# Side-chain replacements in an antibody against a bacterial Ryr domain protein

The starting design is an antibody Fv that sits against a largely helical surface of a bacterial ryanodine receptor (Ryr) domain-containing protein. All structures and outcomes here are model predictions, and experiments might show otherwise.

Starting design: VH: QVQLVQSGAEVKKPGSSVKVSCKASGYTFTEYLLHWVRQAPGQGLEWIGYINPDEGIIEYNQKFKDKATITADESTNTAYMELSSLRSEDTAVYYCARFDWALDYWGQGTLVTVSS VL: DIQMTQSPSTLSASVGDRVTITCSASSSVNYLHWYQQKPGKAPKLLIYTADNLASGVPARFSGSGSGTEFTLTISSLQPDDFATYYCHQSDSNGNTFGQGTKVEVK

Target: MDKEILEKLAERVHIRWMEKRLGEGWTFGPQRSDDEKEHPCLVPYEELTEIEKEYDRATARETLEVLDELGYDLVKRIDDKNR

Numbering is sequential along each chain. Heavy-chain Leu33, Tyr50, Phe99 and Trp101 cover the target between Glu50 and Thr59, while heavy-chain Asp54 and Asp100 pair with target Lys3 and Arg61. Light-chain Tyr31, His33 and Ser90 gather around target Tyr55, and light-chain Asn30 reaches the target loop residues Arg32 and His39. Each step modifies the parent, the best design so far.

## Step 1

Tryptophan in place of heavy-chain Tyr32, phenylalanine in place of heavy-chain Leu33 and asparagine in place of light-chain Tyr31 make predicted binding far weaker. The original residues rest against target Arg61, the Glu50–Glu54 stretch and Tyr55, respectively. The variant cannot be placed reliably, so heavy-chain crowding and lost aromatic packing remain conjectures.

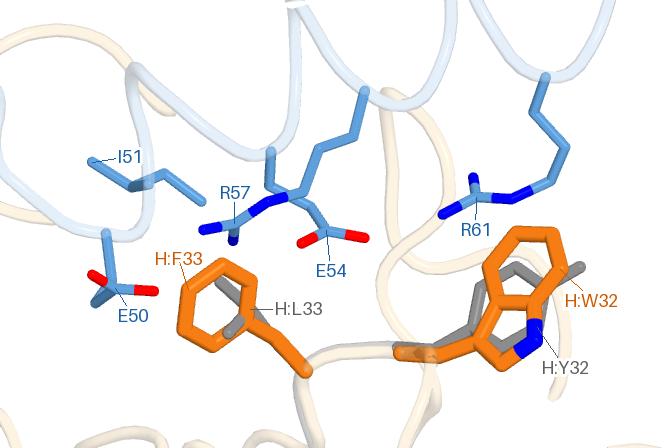
Heavy-chain Trp32 and Phe33 overlaid on the parent's pose near target Ile51, Glu54 and Arg61, with old side chains gray, new ones orange and target residues blue. The close-ups each come from a single predicted structure, whose polar contacts are dashed; the text counts only contacts that most of the models share.

## Step 2

Aspartate in place of both heavy-chain Glu31 and light-chain Asn30, with tyrosine in place of heavy-chain Glu55, boosts predicted affinity. Heavy-chain Asp31 trades a hydrogen bond to target Met1 for a salt bridge with Lys3. Light-chain Asp30 turns a hydrogen bond with target Arg32 into a salt bridge and retains His39. The tyrosine only grazes the target, so charge pairing is the likelier explanation. All three are carried forward.

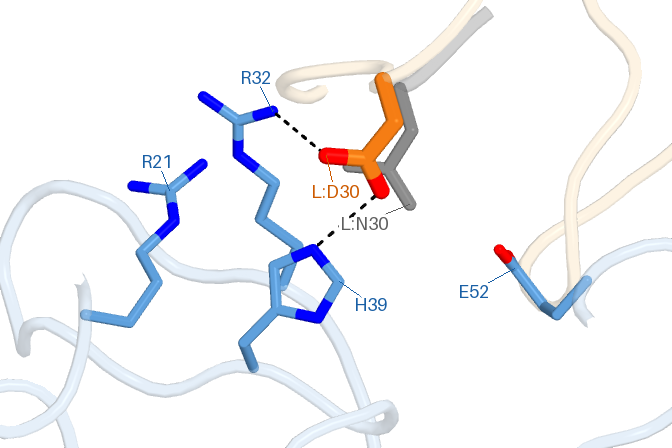
Aspartate in place of light-chain Asn30, beside target Arg21, Arg32 and His39.

## Step 3

The binder takes leucine in place of heavy-chain Phe99 and arginine in place of light-chain Asp30, and its predicted affinity falls sharply. Leucine keeps target Ile51 but loses Glu54 and Tyr55. Arginine leaves target Arg32 and His39 for salt bridges with Glu52 and Asp56, which apparently cannot offset the combined losses.

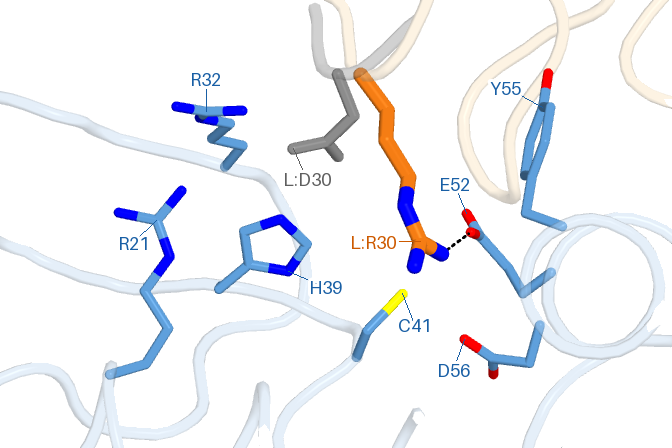
Arginine in place of light-chain Asp30, among target Arg32, Glu52, Tyr55 and Asp56.

## Step 4

With methionine in place of heavy-chain Asp31 and asparagine in place of light-chain Asp30, computed affinity moves downward. Methionine lies against target Met1, Lys3 and Leu6, and asparagine hydrogen-bonds to target Arg32 but releases His39. Both positions lose their salt bridges, and neutralizing them together may account for the decline.

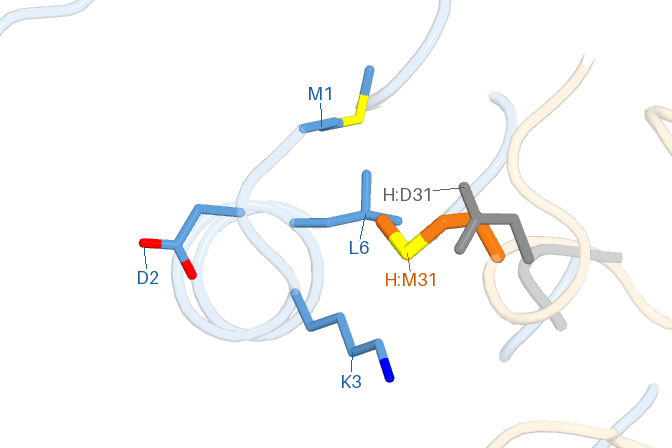
Methionine in place of heavy-chain Asp31, near target Met1, Lys3 and Leu6.

## Step 5

Incorporating arginine in place of both heavy-chain Tyr50 and light-chain Tyr31 is predicted to reduce affinity greatly. In the parent, the first ring covers target Glu50 and Ile51, and the second meets target Tyr55. No dependable pose emerges, but flexible, charged side chains are plausibly poor substitutes against those nonpolar surfaces.

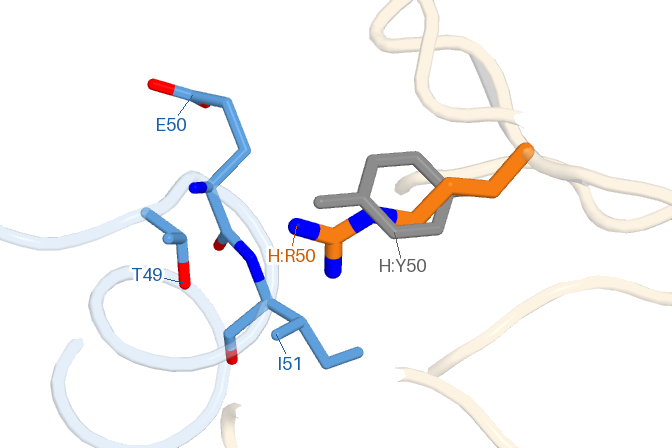
Arginine in place of heavy-chain Tyr50, overlaid on the parent's pose beside target Glu50 and Ile51.

## Step 6

Asparagine in place of heavy-chain Asp31 and alanine in place of light-chain Val29 leave predicted binding level with the parent. The salt bridge to target Lys3 disappears, as does the valine's backbone hydrogen bond to target Arg32. Light-chain Asn93 gains a bond to that arginine's backbone, perhaps compensating. The parent is retained.

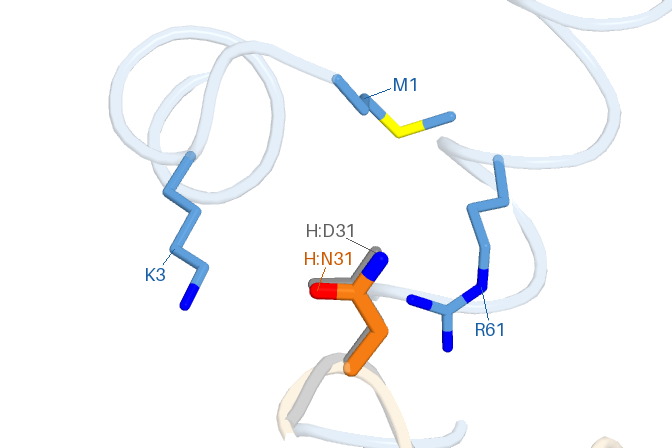
Asparagine in place of heavy-chain Asp31, near target Lys3 and Arg61.

## Step 7

Tryptophan in place of light-chain Val29 and histidine in place of light-chain Asp91 make no appreciable difference to predicted binding. Tryptophan spreads across target Arg32, His39 and Pro40, and histidine removes a negative charge near target Glu52. However, light-chain Asp30 loses its polar bonds to target Arg32 and His39. Gains and losses may cancel, and neither replacement is kept.

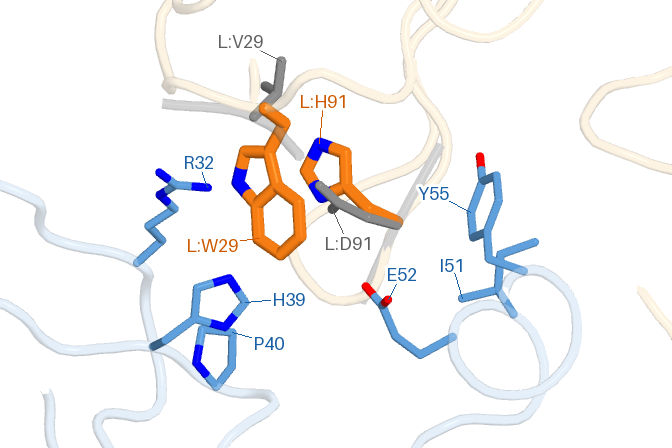
The light-chain replacements Trp29 and His91, with target Arg32, His39, Pro40 and Glu52.

## Step 8

Tyrosine in place of heavy-chain Asp100, together with leucine in place of light-chain Ser90, boosts modelled affinity. Tyrosine gives up a salt bridge to target Arg61 and lies against that residue and Ala58, while heavy-chain Asp31 takes over the charge pairing. Leucine adds contact with target Ile51 and preserves the backbone bond to Tyr55. The pair probably buries more surface without leaving the arginine unpaired, and both are carried forward.

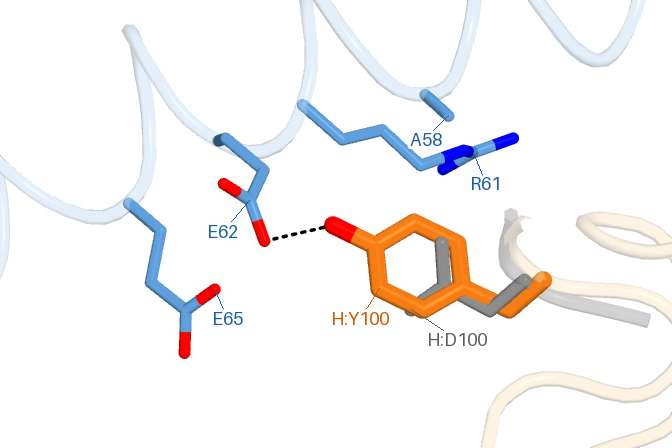
Tyrosine in place of heavy-chain Asp100, beside target Ala58 and Arg61.

## Step 9

The heavy chain receives asparagine in place of Tyr32 and tryptophan in place of Tyr100, and predicted affinity holds steady. Tryptophan covers target Ala58 and Arg61 as tyrosine does, while asparagine drops position 32's contact with that arginine. Position 100 seems to accept another ring, although the parent remains unchanged.

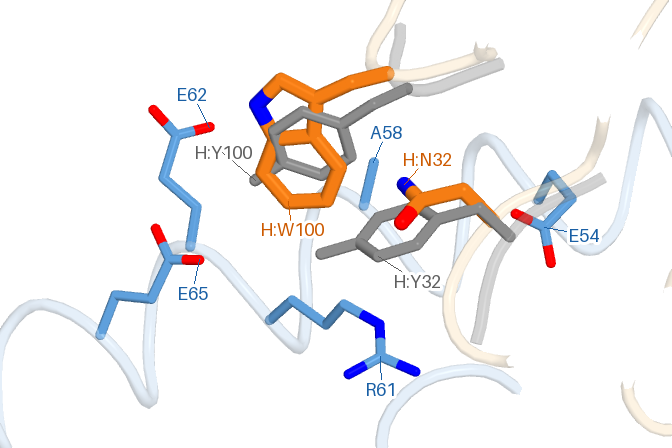
The heavy-chain replacements Asn32 and Trp100, with target Glu54, Ala58 and Arg61.

## Step 10

With aspartate in place of heavy-chain Tyr100 and serine in place of light-chain Asp91, expected affinity moves downward. Aspartate reclaims target Arg61 from heavy-chain Asp31, and the ring's packing is lost. Light-chain position 91 scarcely meets the target in either form, which suggests that the missing ring is the main cost.

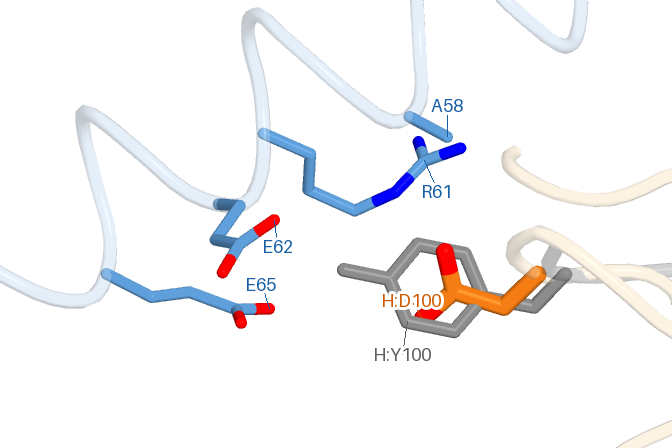
Aspartate in place of heavy-chain Tyr100, near target Ala58, Arg61 and Glu62.

## Step 11

Incorporating arginine in place of heavy-chain Tyr50, phenylalanine in place of heavy-chain Ile57 and tryptophan in place of light-chain Ser92 is expected to reduce affinity. Arginine keeps target Ile51 but loses Glu50, which phenylalanine still touches. Tryptophan reaches target Pro40 and Cys41 but sacrifices serine's side-chain hydrogen bond to Glu52. The added bulk seemingly fails to repay the lost bonds.

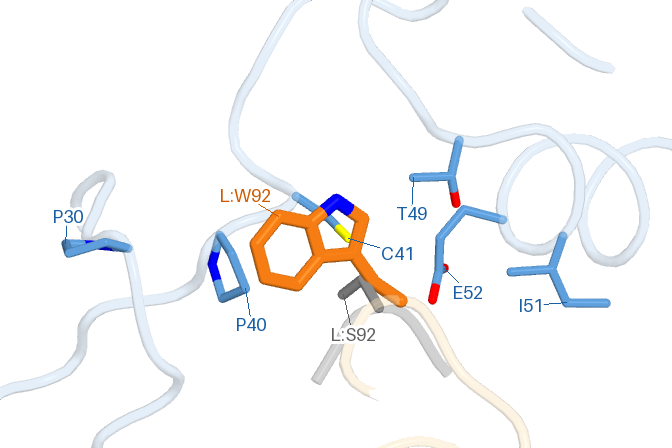
Tryptophan in place of light-chain Ser92, among target Pro40, Cys41 and Glu52.

## Step 12

Histidine in place of heavy-chain Trp101 and serine in place of light-chain Asn95 lift predicted binding above the parent's. Histidine relinquishes target Tyr55 and Thr59, stays against Ala58 and Glu62, and adds a hydrogen bond to Glu62. A smaller polar ring may suit this acidic neighbor. Light-chain position 95 has no lasting target contact before or after, though an indirect contribution is possible. Both replacements are kept.

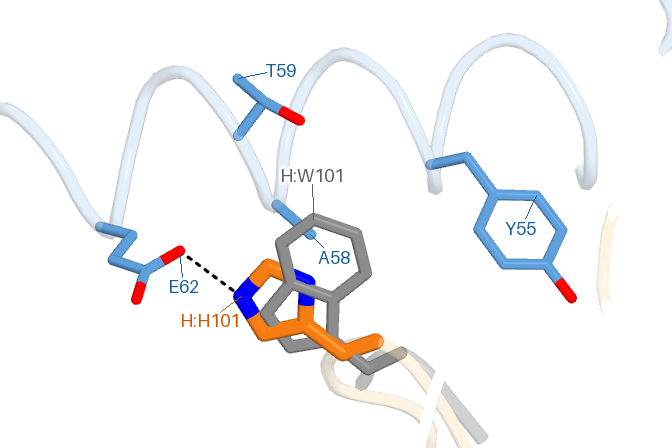
Histidine in place of heavy-chain Trp101, with target Tyr55, Ala58, Thr59 and Glu62.

## Step 13

Phenylalanine in place of heavy-chain Tyr55, isoleucine in place of light-chain Asp30 and arginine in place of light-chain Ser92 make computed binding much weaker. Isoleucine touches target Arg32 and His39 but forfeits the aspartate's salt bridges, now to both Arg21 and Arg32. That loss may outweigh the new arginine's pairing with target Glu52. Heavy-chain position 55 remains marginal.

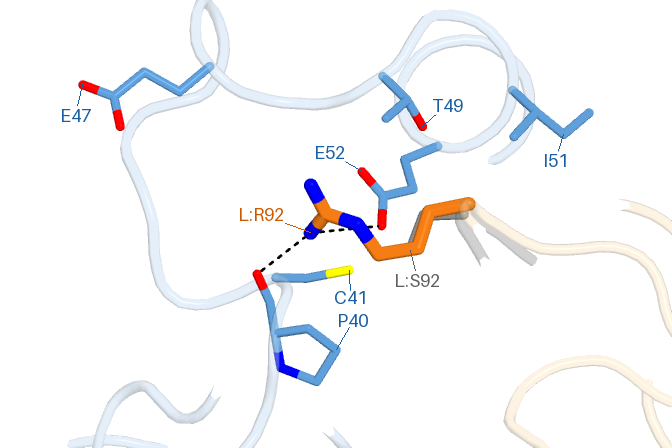
Arginine in place of light-chain Ser92, near target Pro40, Thr49 and Glu52.

## Step 14

Isoleucine in place of heavy-chain Thr30, with glycine in place of light-chain Ser28, spares predicted affinity. Threonine's hydrogen bonds to target Lys3 vanish, and serine's contacts with target Arg32 and Asp34 fade. These outlying interactions appear dispensable, but the parent stands.

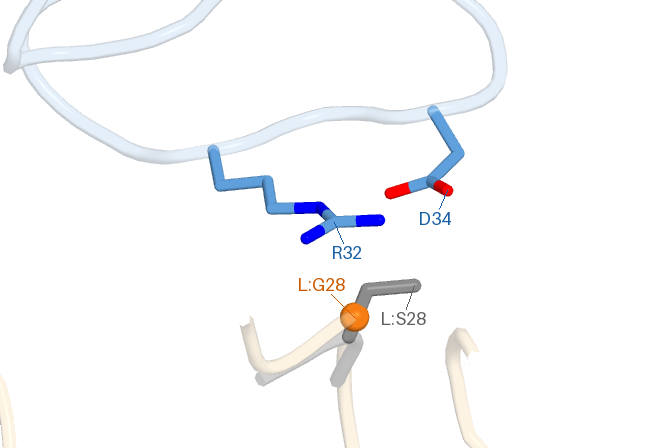
Glycine in place of light-chain Ser28, beside target Arg32 and Asp34.

## Step 15

The binder acquires phenylalanine in place of heavy-chain Tyr50, valine in place of heavy-chain Phe99 and asparagine in place of light-chain Ser28, and its modelled affinity falls. Phenylalanine preserves packing but lacks the hydroxyl that bonds to the backbone of target Ile51. Valine seems too short to reach target Ile51 and Tyr55. Asparagine loses the bond to target Asp34, but step 14 tolerates that loss, so the heavy-chain replacements are the likelier cause.

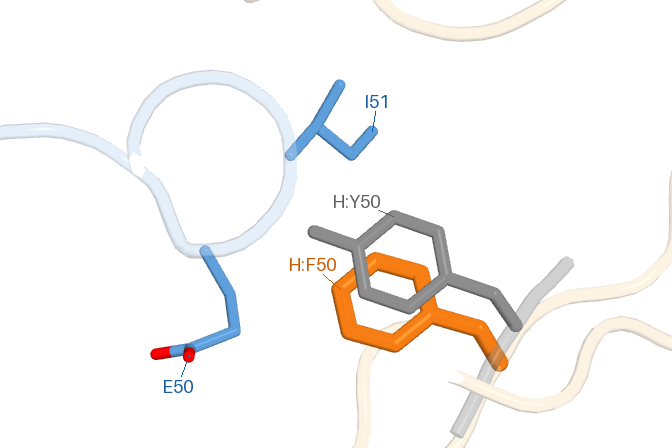
Phenylalanine in place of heavy-chain Tyr50, beside target Glu50 and Ile51.

## Step 16

With tyrosine in place of heavy-chain Phe99 and phenylalanine in place of heavy-chain Tyr100, predicted affinity moves steeply downward. Position 99 gains a hydrogen bond to target Tyr55 but loses Ile51. Position 100 keeps its packing but loses the parent's hydrogen bonds to target Glu65 and the Glu62 backbone. Hydroxyl placement appears to matter, although the two effects cannot be separated.

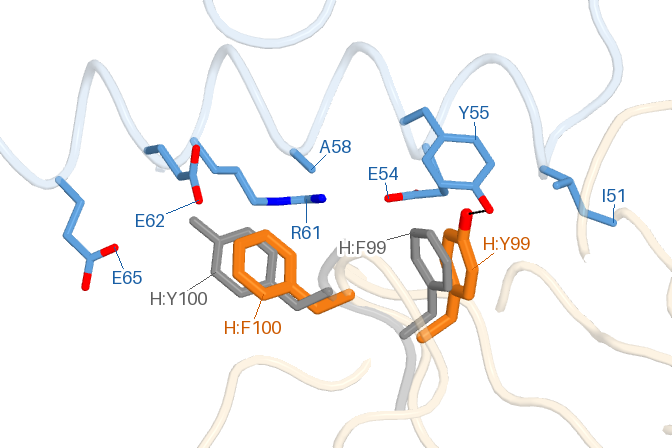
The heavy-chain replacements Tyr99 and Phe100, with target Ile51, Tyr55, Glu62 and Glu65.

## Step 17

Incorporating glutamate in place of heavy-chain Asp31 and valine in place of light-chain Ser92 is predicted to leave affinity essentially unaltered. Glutamate keeps the salt bridge to target Arg61 but loses Lys3. Valine retains the backbone bond to target Glu52 and adds contact with Pro40 and Cys41. The main interactions seem to survive, and neither replacement is adopted.

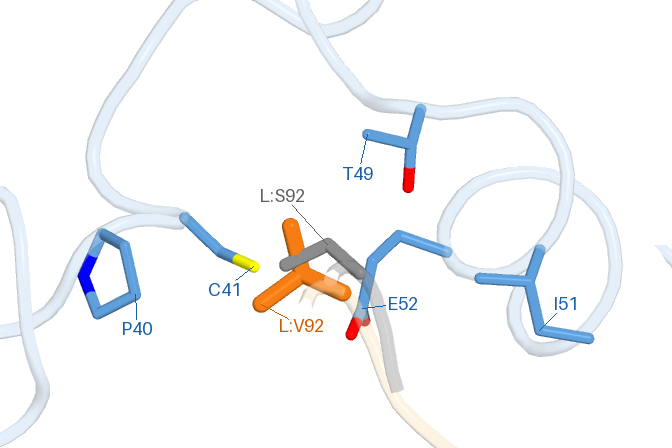
Valine in place of light-chain Ser92, among target Pro40, Cys41, Thr49 and Glu52.

## Step 18

Glutamine in place of heavy-chain Asp31 and glutamate in place of heavy-chain Tyr32 bring predicted binding below the parent's. Glutamine loses the salt bridges to target Lys3 and Arg61. Glutamate replaces ring packing on that arginine with a salt bridge, but it also approaches target Glu54, where repulsion may offset the gain.

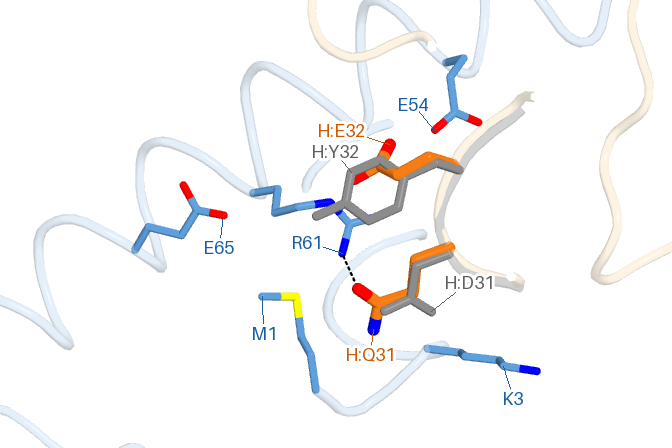
The heavy-chain replacements Gln31 and Glu32, with target Lys3, Glu54 and Arg61.

## The resulting design and the target's preferences

The best design is that of step 12: VH: QVQLVQSGAEVKKPGSSVKVSCKASGYTFTDYLLHWVRQAPGQGLEWIGYINPDYGIIEYNQKFKDKATITADESTNTAYMELSSLRSEDTAVYYCARFYHALDYWGQGTLVTVSS VL: DIQMTQSPSTLSASVGDRVTITCSASSSVDYLHWYQQKPGKAPKLLIYTADNLASGVPARFSGSGSGTEFTLTISSLQPDDFATYYCHQLDSNGSTFGQGTKVEVK

It carries heavy-chain Asp31, Tyr55, Tyr100 and His101 with light-chain Asp30, Leu90 and Ser95. Its interface is modelled with confidence, and its predicted binding is far better than the starting design's.

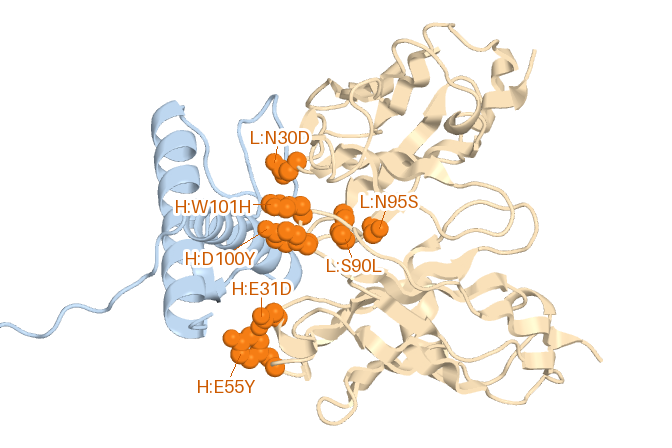
The final complex, with the target pale blue, the binder pale orange and side chains that differ from the start as orange spheres.

The predictions favor an aromatic center over target Ile51 and Tyr55, formed by heavy-chain Tyr50 and Phe99 with light-chain Tyr31 and His33, and joined by light-chain Leu90. Along target Ala58 to Glu65, they favor rings able to donate hydrogen bonds: tyrosine or perhaps tryptophan at heavy-chain 100, and histidine at 101. On the flanks, they favor an acid at heavy-chain 31 for target Arg61 and aspartate at light-chain 30 for target Arg21 and Arg32. Heavy-chain 30 and light-chain 28 and 29 appear permissive.

Because the replacements come in groups, these single-position preferences are inferences. With that limit, the predictions argue against exchanging the central tyrosines for arginine, shrinking or hydroxylating heavy-chain Phe99, removing the negative charge at light-chain 30, or placing an acid beside target Glu54.